The target is a VOC family protein from Alphaproteobacteria: MAMRIVITIDVPDLEAGVAFYRDALGFEERVRPFPTFVVMTNDRAQIGIMQKDAGTRPAPGSEDVRSYERHWTPVHADFHVDDFAGTLARLRAAGATVEEELGGGDLPPIAFCADPFGHGFCLIGPRPVGGEG

The starting design is a 93-residue minibinder: DHFFKEKFLELLERYADKMTAKQYEQLLEAIEDAFEELAKRDDSNLTEVFNKFHNDAMKTLDAVGDKELKEGFEYILGNLAKVYFMDYGYYNF

Predicted structure:
Amino acid sequence: MAMRIVITIDVPDLEAGVAFYRDALGFEERVRPFPTFVVMTNDRAQIGIMQKDAGTRPAPGSEDVRSYERHWTPVHADFHVDDFAGTLARLRAAGATVEEELGGGDLPPIAFCADPFGHGFCLIGPRPVGGEG
Amino acid sequence: DHFFKEKFLELLERYADKMTAKQYEQLLEAIEDAFEELAKRDDSNLTEVFNKFHNDAMKTLDAVGDKELKEGFEYILGNLAKVYFMDYGYYNF
């Protein structure tokens, strides 16, 4: 019995969201159930991209409203990639903010990032070639 | 009965006073049609079912113009769609 996880990402503009996760992280659109929802996948994972306007409530009865300013939440995704430098370059080109870089030497490189919609995530690469340091 | 169908029906009852009788009936029909199709389970065109459901419902919801009804409907629909399109059993090779 295996658990599966899927992440849904709310964005203010569907096509901008789809383009970012496609261009930066290599996800591909699998299905578009309706005009404000796309399921994207790669060979390892599935994400949902949902268009939701800023100022709308994330659930009935919520006192909070959606905001796409850079925001902190105590949960974020870690994206492990084989090509850290190449992916980081694509993230920057696609409009991500790289807030901090750590690691190297005998540790995997790590970048603390925000997507253009204010969502924080980490990019994590493999241990560098030669790994000693 | 389908858990999500019950949630849609509860929402319609809660906001019945915001709609004309015709608008209420239109949303109810969209719900009934969608869940009738989902109950068949051998429908190979799941995307078409959801697209039609969304488009039919939004037409009426936009005409009603009640923000909370529309947001509530979209919330339930989004979670329903997650079950069908992000669940391993419905969208996996």
């Amino acid at each position: 019995m295996a658990m599966r996880i899927v992440i849904t990402i709310d964005v203010p503009d569907l096509e901008a969201g789809v383009a970012f996760y496609r261009d930066a992280l290599g996800f591909e659109e699998r299905v578009r159930p309706f005009p404000t929802f796309v399921v994207m996948t790669n060979d390892r994972a599935q994400i949902g991209i949902m268009q939701k306007d800023a100022g709308t409530r994330p659930a009935p009865g919520s006192e909070d409203v959606r905001s796409y300013e850079r925001h902190w939440t105590p949960v974020h995704a870690d994206f492990h990639v084989d090509d850290f430098a190449g992916t980081l370059a694509r993230l920057r080109a696609a409009g991500a903010t790289v807030e901090e870089e750590l690691g190297g030497g005998d540790l995997p490189p790590i970048a603390f990032c925000a997507d253009p919609f204010g969502h924080g995530f980490c990019l994590i690469g493999p241990r560098p070639v030669g790994g000693e340091g | 009965d389908h858990f999500f169908k019950e949630k849609f029906l509860e929402l319609l009852e809660r906001y019945a006073d915001k709609m004309t009788a015709k608008q209420y009936e239109q949303l109810l029909e969209a719900i009934e049609d969608a869940f009738e199709e989902l109950a068949k389970r051998d429908d190979s065109n799941l995307t078409e079912v959801f697209n039609k459901f969304h488009n039919d419902a939004m037409k009426t919801l936009d005409a009603v113009g009640d923000k909370e009804l529309k947001e509530g409907f979209e919330y339930i629909l989004g979670n329903l769609a997650k079950v069908y399109f992000m669940d391993y059993g419905y969208y996996n090779f």

The site combines target strands, carrying Thr8, Val31, Phe37, Val39 and Met50, with loops that include Arg4, the stretch from Arg32 to Thr36, and the stretch from Gly55 to Pro60. The binder meets it with helices 3 and 4 and the loop that follows them.

All structures and binding outcomes here are in silico predictions, computed by a model and not measured. Each mutant is compared with the parent sequence, the best design up to that point. Swaps always refer to the binder.

## Mutant 1: positions 51 and 88

The swaps are p.Asn51Thr and p.Tyr88Asp. In helix 3, Asn51 makes a backbone hydrogen bond with target Pro33, while Tyr88, in the terminal loop, lies against target Arg4.

The mutant outperforms the starting design in silico and becomes the parent sequence. Thr51 keeps the backbone bond and also reaches the Pro33 backbone with its hydroxyl, and Asp88 forms a salt bridge with Arg4. Either new polar interaction could account for the gain.

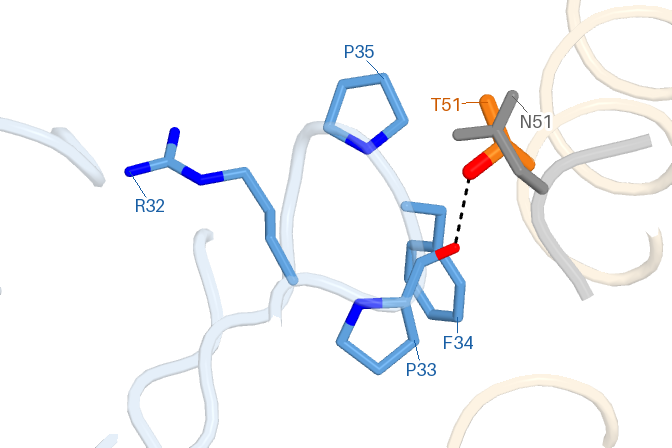
The p.Asn51Thr swap beside target Arg32 to Pro35, with the old side chain gray, the new one orange and target residues blue. These views use one predicted model apiece and draw its polar contacts as dashes; a bond that most other predictions lack is treated as absent in the text.

## Mutant 2: positions 47 and 67

Next come p.Thr47Phe and p.Lys67Met. Thr47 of helix 3 rests on target Pro33, and Lys67 of helix 4 hydrogen-bonds to the backbone of target Gly55.

This pair scores far below the parent sequence, and the model cannot place it reliably. Methionine lacks lysine's hydrogen-bonding amine, and phenylalanine may be too bulky, but neither effect is isolated.

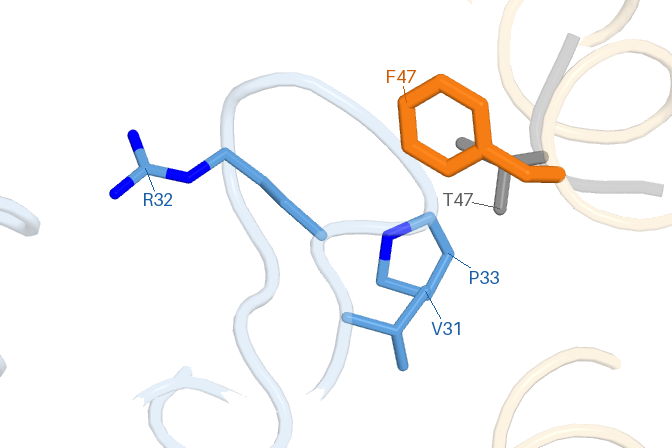
The p.Thr47Phe swap near target Val31, Arg32 and Pro33.

## Mutant 3: position 82

The single swap p.Lys82Arg alters a helix 4 side chain that lies against target Thr8 and Met50.

It underperforms in silico. Arg82 still touches Met50 and now hydrogen-bonds to Thr8, but binder Thr47, His54 and Lys67 lose contacts with target Pro33, Thr36 and Gly55, respectively. The broader guanidinium group may shift the binder, costing more than its new bond returns.

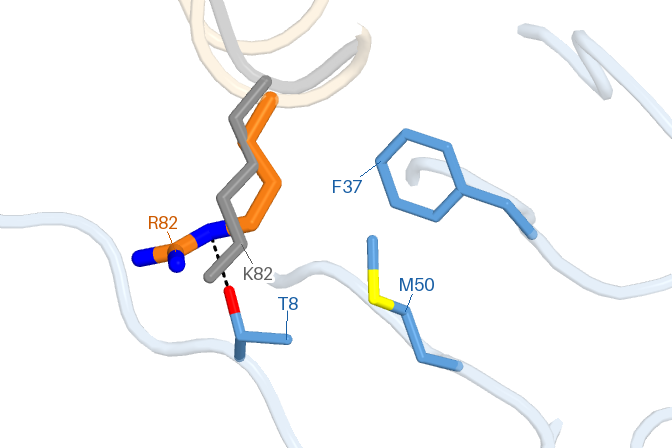
The p.Lys82Arg swap with target Thr8, Phe37 and Met50.

## Mutant 4: positions 45 and 68

Here p.Asn45Arg accompanies p.Glu68Lys. Asn45 sits in a loop without lasting target contact, whereas Glu68 of helix 4 forms a salt bridge with target Arg57.

The mutant scores above the parent sequence, and both swaps are carried forward. Arg45 remains uninvolved, and Lys68 only grazes Arg57. The contacts do not explain the gain, though they suggest that this particular salt bridge is dispensable.

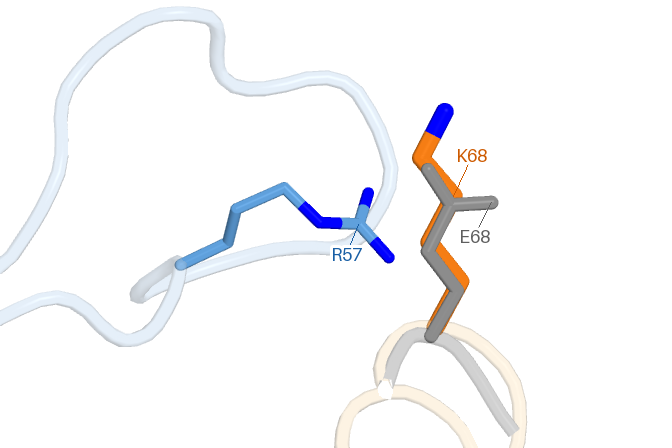
The p.Glu68Lys swap beside target Arg57.

## Mutant 5: positions 77 and 86

Both p.Leu77Tyr and p.Met86Val fall in helix 4. Leu77 contacts target Phe34. Met86 nestles among target Val6, Phe37, Val39, Ile47 and Gly48, and its backbone hydrogen-bonds to target Arg4.

The score drops far below that of the parent sequence, with no dependable binding geometry. Short, branched valine probably lacks methionine's reach, and tyrosine may crowd Phe34.

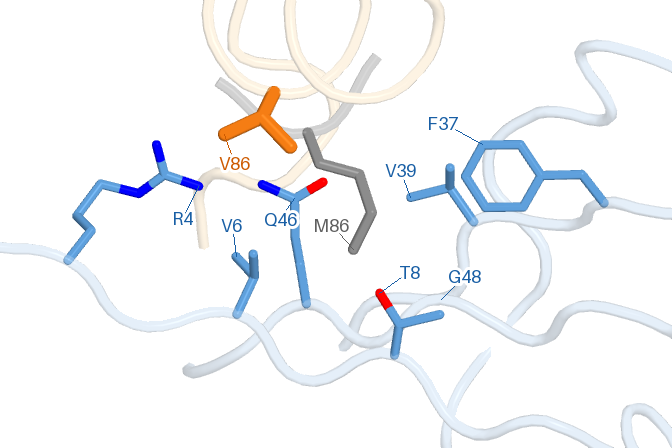
The p.Met86Val swap, overlaid on the parent pose, near target Val6, Phe37, Val39 and Gly48.

## Mutant 6: position 50

In p.Phe50Leu, an aliphatic side chain replaces the helix 3 ring that rests on target Pro33.

This mutant scores below the parent sequence. Leu50 still touches Pro33, but binder Thr51 loses its hydrogen bonds to that residue and meets target Pro35 instead. Binder Lys82 also trades target Met50 for Phe37. Aromatic rings stack well on proline, so Phe50 may keep the helix aligned with this loop.

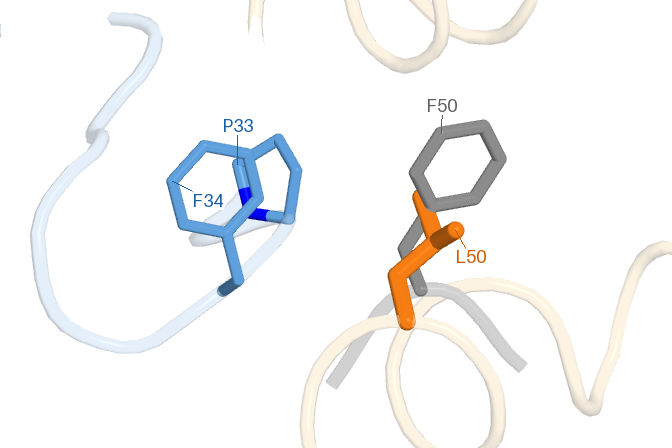
The p.Phe50Leu swap beside target Pro33 and Phe34.

## Mutant 7: positions 47 and 88

Glutamate enters at both positions through p.Thr47Glu and p.Asp88Glu. Thr47 now only brushes target Val31, Arg32 and Pro33, while Asp88 pairs with target Arg4.

In silico, the mutant underperforms. Glu47 lies against Val31, Glu88 touches Arg4 without a salt bridge, and binder Met86 loses target Gly48. The longer acid may be poorly placed for Arg4, and a charge beside nonpolar Val31 could also cost something.

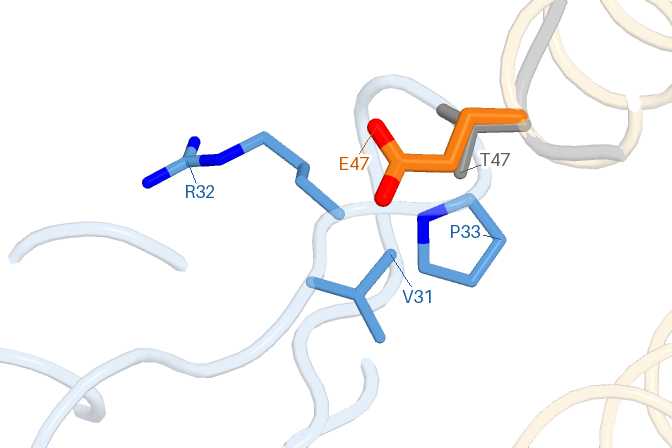
The p.Thr47Glu swap near target Val31, Arg32 and Pro33.

## Mutant 8: positions 71 and 86

This mutant combines p.Glu71Arg with p.Met86Leu. Glu71 of helix 4 lies along target Thr56 and Arg57, engaging the arginine's charge and its backbone. Met86 occupies the hydrophobic patch around target Val6 and Phe37.

It scores far below the parent sequence, and its placement is uncertain. Arginine would face a like charge at Arg57, while branched leucine may fit the patch less well than flexible methionine.

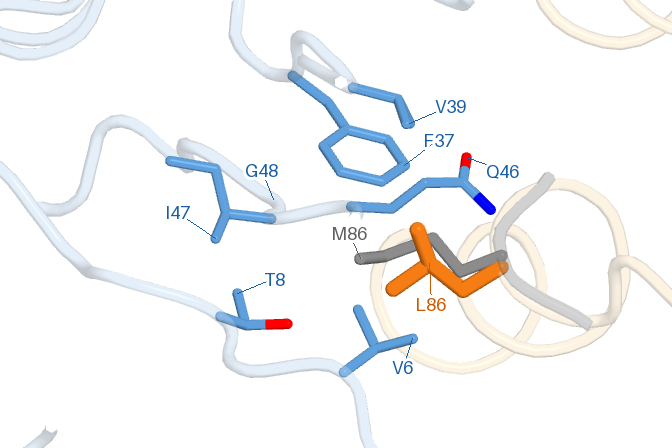
The p.Met86Leu swap among target Val6, Phe37, Val39, Ile47 and Gly48.

## Mutant 9: positions 51 and 86

The swaps p.Thr51Arg and p.Met86Ser change the residue hydrogen-bonded to target Pro33 and the one lodged against target Val6, Phe37 and Val39.

The result is a large fall in silico. Arg51 keeps the backbone bond to Pro33, but its side chain bonds to the backbone of target Arg32. Ser86 retains only the backbone bond to target Arg4. The vacated hydrophobic patch is the likelier cause, although Arg51 may contribute.

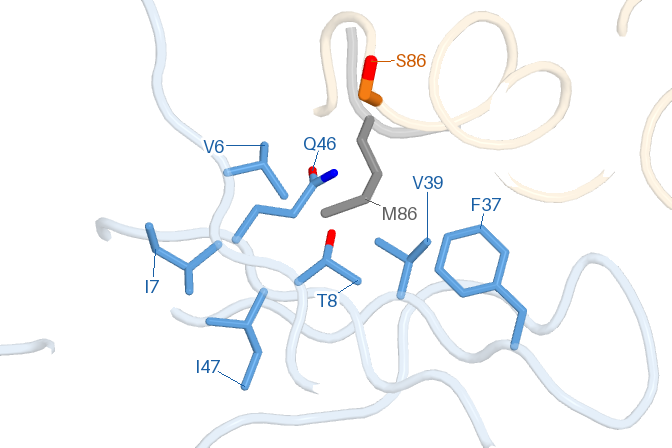
The p.Met86Ser swap near target Val6, Phe37, Val39 and Ile47.

## Mutant 10: positions 74 and 88

Two acids are neutralized by p.Glu74Ala and p.Asp88Asn. Glu74 of helix 4 skims target Lys52, and Asp88 makes its salt bridge with target Arg4.

The parent sequence outperforms this mutant in silico. Ala74 stays marginal, and Asn88 hardly reaches Arg4. Since asparagine resembles aspartate in size, the missing charge is a plausible cause, though position 74 is not excluded.

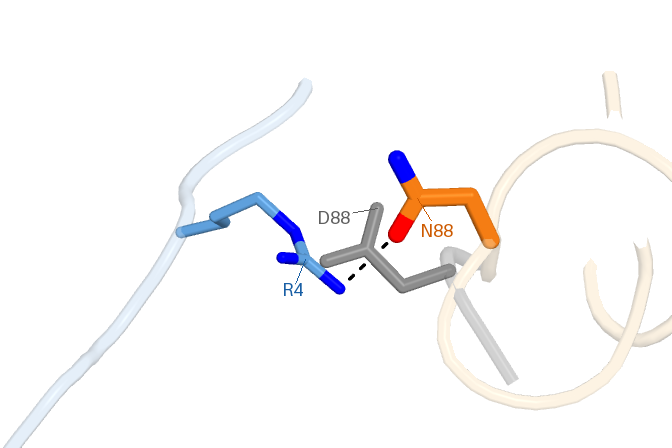
The p.Asp88Asn swap beside target Arg4.

## Mutant 11: positions 50 and 75

Here the swaps are p.Phe50Tyr and p.Tyr75Ile. Phe50 sits on target Pro33, and Tyr75 of helix 4 covers target Ala59 and Pro60.

The mutant scores far lower and yields no trustworthy arrangement. Isoleucine lacks a flat face to lay against Pro60, and the extra hydroxyl at position 50 may not fit. Either could be responsible.

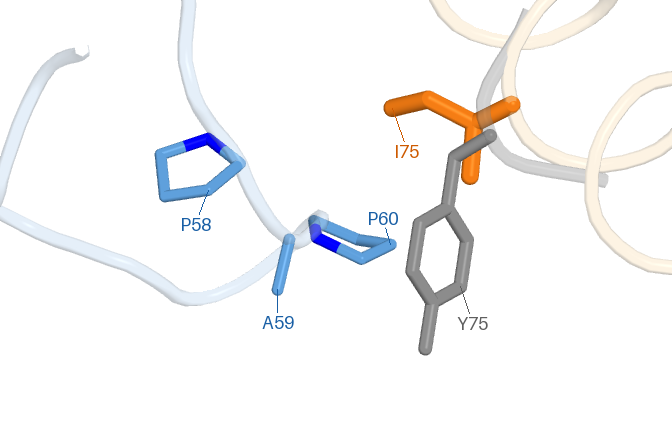
The p.Tyr75Ile swap with target Pro58, Ala59 and Pro60.

## Mutant 12: position 47

The swap p.Thr47Val exchanges a hydroxyl for a methyl group where the binder lightly touches target Val31, Arg32 and Pro33.

It scores about level with the parent sequence and is not retained. Val47 makes the same faint contacts, so the hydroxyl appears unimportant when size and shape are preserved.

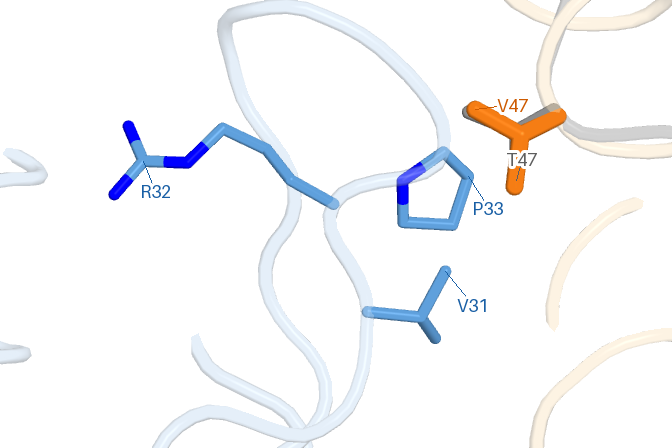
The p.Thr47Val swap near target Val31, Arg32 and Pro33.

## Mutant 13: positions 68 and 71

Both p.Lys68Asn and p.Glu71Ser face target Arg57. Lys68 grazes it, while Glu71 holds it by a salt bridge and a bond to its backbone, and also touches target Thr56.

This mutant underperforms by a wide margin in silico. Asn68 gains a hydrogen bond to Arg57, but Ser71 scarcely touches it, and binder Lys67 releases target Gly55. The new bond probably cannot replace glutamate's reach and charge.

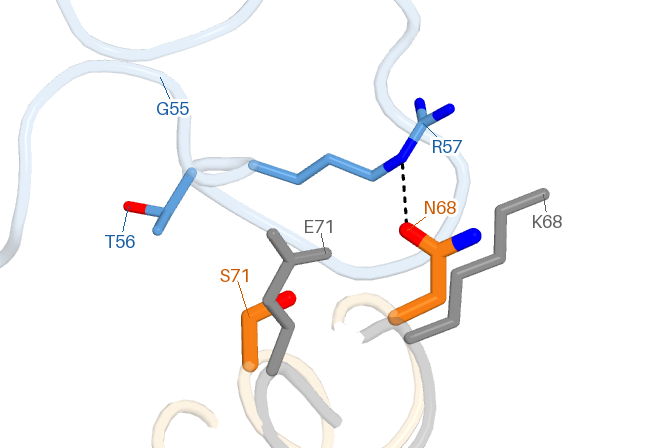
The p.Glu71Ser and p.Lys68Asn swaps beside target Gly55, Thr56 and Arg57.

## Mutant 14: positions 47 and 82

Aromatic rings arrive with p.Thr47Trp and p.Lys82Tyr. Thr47 lies at the edge of target Val31 to Pro33, and Lys82 runs against target Thr8 and Met50.

The score lands far below the parent sequence's, and the model settles on no convincing complex. Either ring may need more room than its position offers.

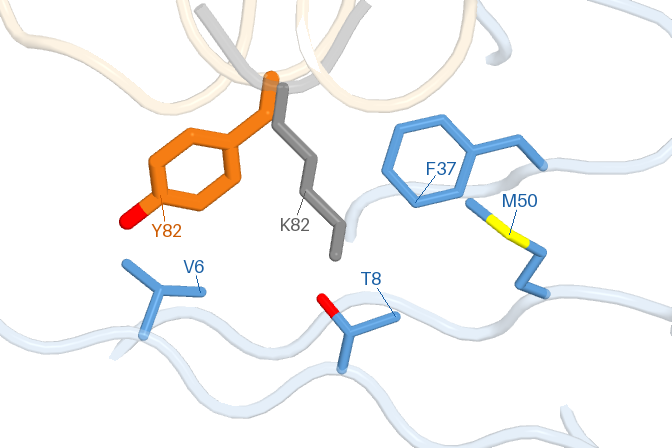
The p.Lys82Tyr swap among target Val6, Thr8, Phe37 and Met50.

## Mutant 15: positions 74 and 82

This mutant pairs p.Glu74Pro with p.Lys82Arg. Glu74 is in slight contact with target Lys52, while Lys82 meets target Thr8 and Met50.

It scores far below the parent sequence and cannot be positioned with confidence. Arg82 alone cost less in an earlier background, so proline probably adds to the damage. Lacking a backbone amide hydrogen, it can distort helix 4, which carries much of the interface.

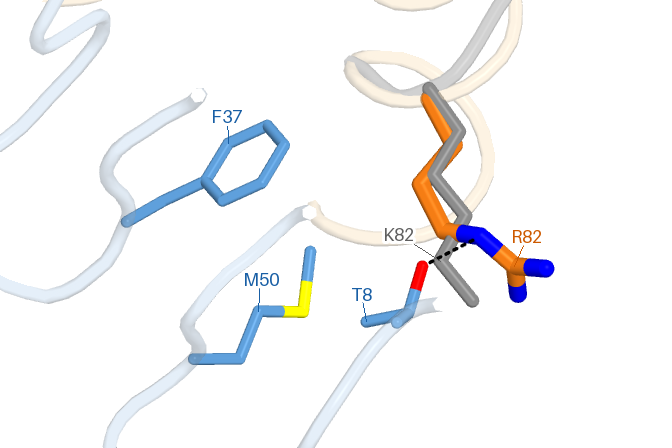
The p.Lys82Arg swap near target Thr8, Phe37 and Met50.

## Mutant 16: positions 71 and 82

The swaps p.Glu71Asp and p.Lys82Asn shorten two side chains. Glu71 engages target Thr56 and Arg57, and Lys82 contacts target Thr8 and Met50.

In silico, the mutant underperforms heavily. Both replacements make only glancing contacts, and binder Lys68 ends up near the like charge of Arg57. Asp71 loses the salt bridge despite remaining acidic, which suggests that length matters as well as charge.

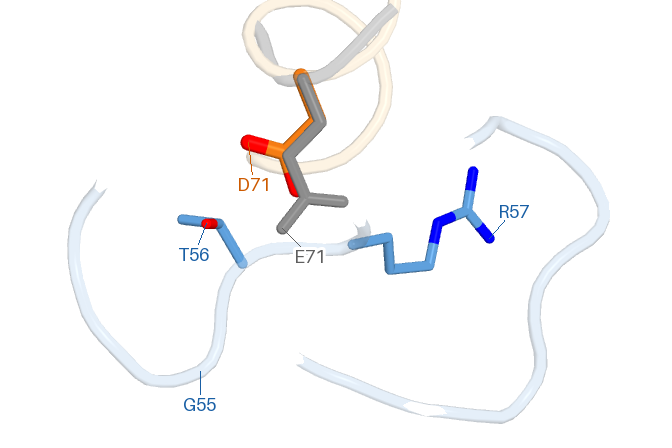
The p.Glu71Asp swap beside target Gly55, Thr56 and Arg57.

## Mutant 17: position 93

With p.Phe93Tyr, a hydroxyl is added to the binder's last residue, which has no persistent target contact.

The score is essentially unchanged, and the parent sequence stays. Tyr93 likewise forms no lasting interaction, as expected for a position outside the interface.

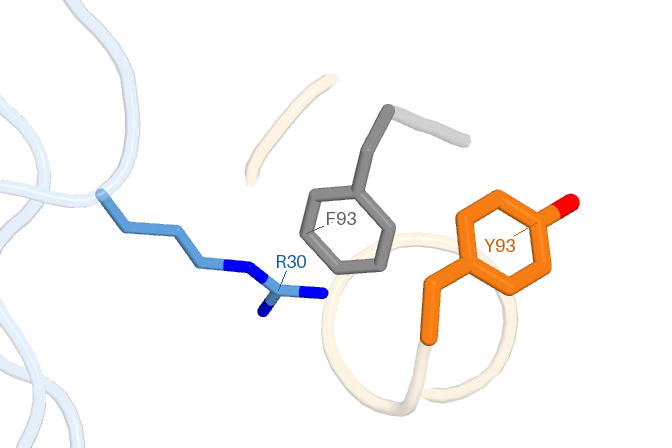
The p.Phe93Tyr swap near target Arg30, with the parent binder overlaid on the new pose.

## Mutant 18: positions 74 and 85

Here p.Glu74Pro joins p.Phe85Leu in helix 4. Glu74 skims target Lys52. Phe85 leans on target Val31 and Pro33, and its backbone hydrogen-bonds to target Arg30.

This pair scores far beneath the parent sequence, without a reliable predicted fit. Proline may again disturb the helix, so the cost of losing the Phe85 ring cannot be read separately.

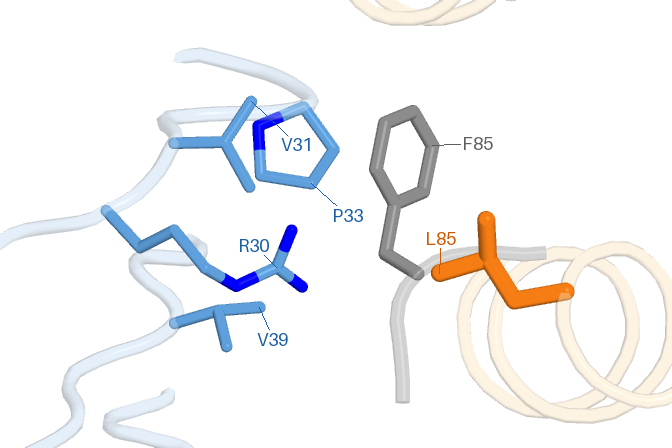
The p.Phe85Leu swap, overlaid on the parent pose, near target Arg30, Val31, Pro33 and Val39.

## Mutant 19: position 72

The swap p.Gly72Asp adds an acidic side chain to helix 4, where glycine makes no sustained target contact.

The mutant outperforms the parent sequence in silico and replaces it. Asp72 forms a salt bridge with target Arg57 and rests against target Pro60, while binder Lys68 gains a backbone hydrogen bond to Arg57. The gain likely comes from securing this loop without giving up an existing side chain.

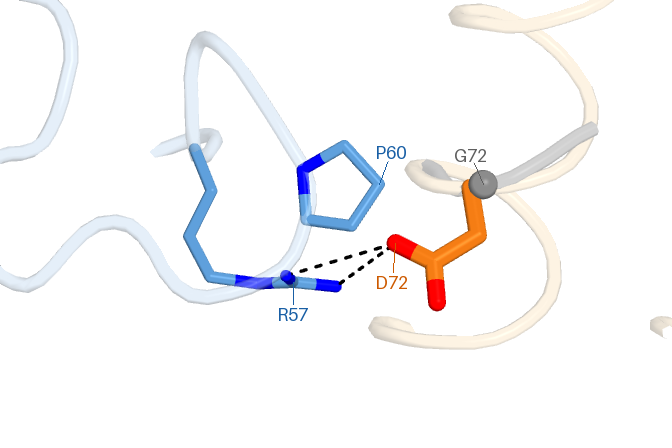
The p.Gly72Asp swap with target Arg57 and Pro60.

## What the target wants from a binder

The best design is mutant 19, carrying p.Asn45Arg, p.Asn51Thr, p.Glu68Lys, p.Gly72Asp and p.Tyr88Asp. It scores far above the starting design, with a confidently predicted interface.

Its sequence is: DHFFKEKFLELLERYADKMTAKQYEQLLEAIEDAFEELAKRDDSRLTEVFTKFHNDAMKTLDAVGDKKLKEDFEYILGNLAKVYFMDDGYYNF

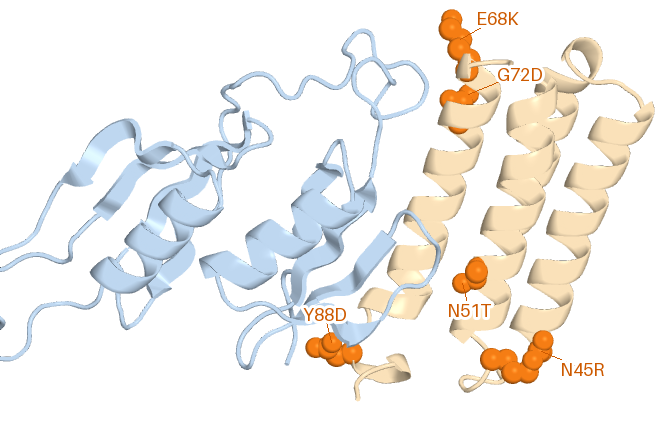
The final complex, with the target pale blue, the binder pale orange and side chains that differ from the start as orange spheres.

The predictions favor a largely nonpolar center. Binder Met86 supplies a long, flexible chain for target Val6 and Phe37, and binder Lys82 a slender one for target Thr8 and Met50. Binder Phe50 and Phe85 meet target Pro33, binder Leu77 and Ala81 meet target Phe34, and binder Tyr75 covers target Pro60.

Around that center, they favor polar groups of the right length: binder Glu71 and Asp72 for target Arg57, and binder Asp88 for target Arg4. Binder Thr51, His54 and Lys67 hydrogen-bond to target Pro33, Thr36 and Gly55, respectively. Binder position 47 accepts small threonine or valine, and position 93 either phenylalanine or tyrosine.

Among binder swaps, single mutants argue against leucine at 50 and arginine at 82. Paired mutants, whose evidence is less direct, argue against bulky rings at 47 or 82, proline at 74, and replacing Glu71, Met86 or Asp88, even with close chemical relatives.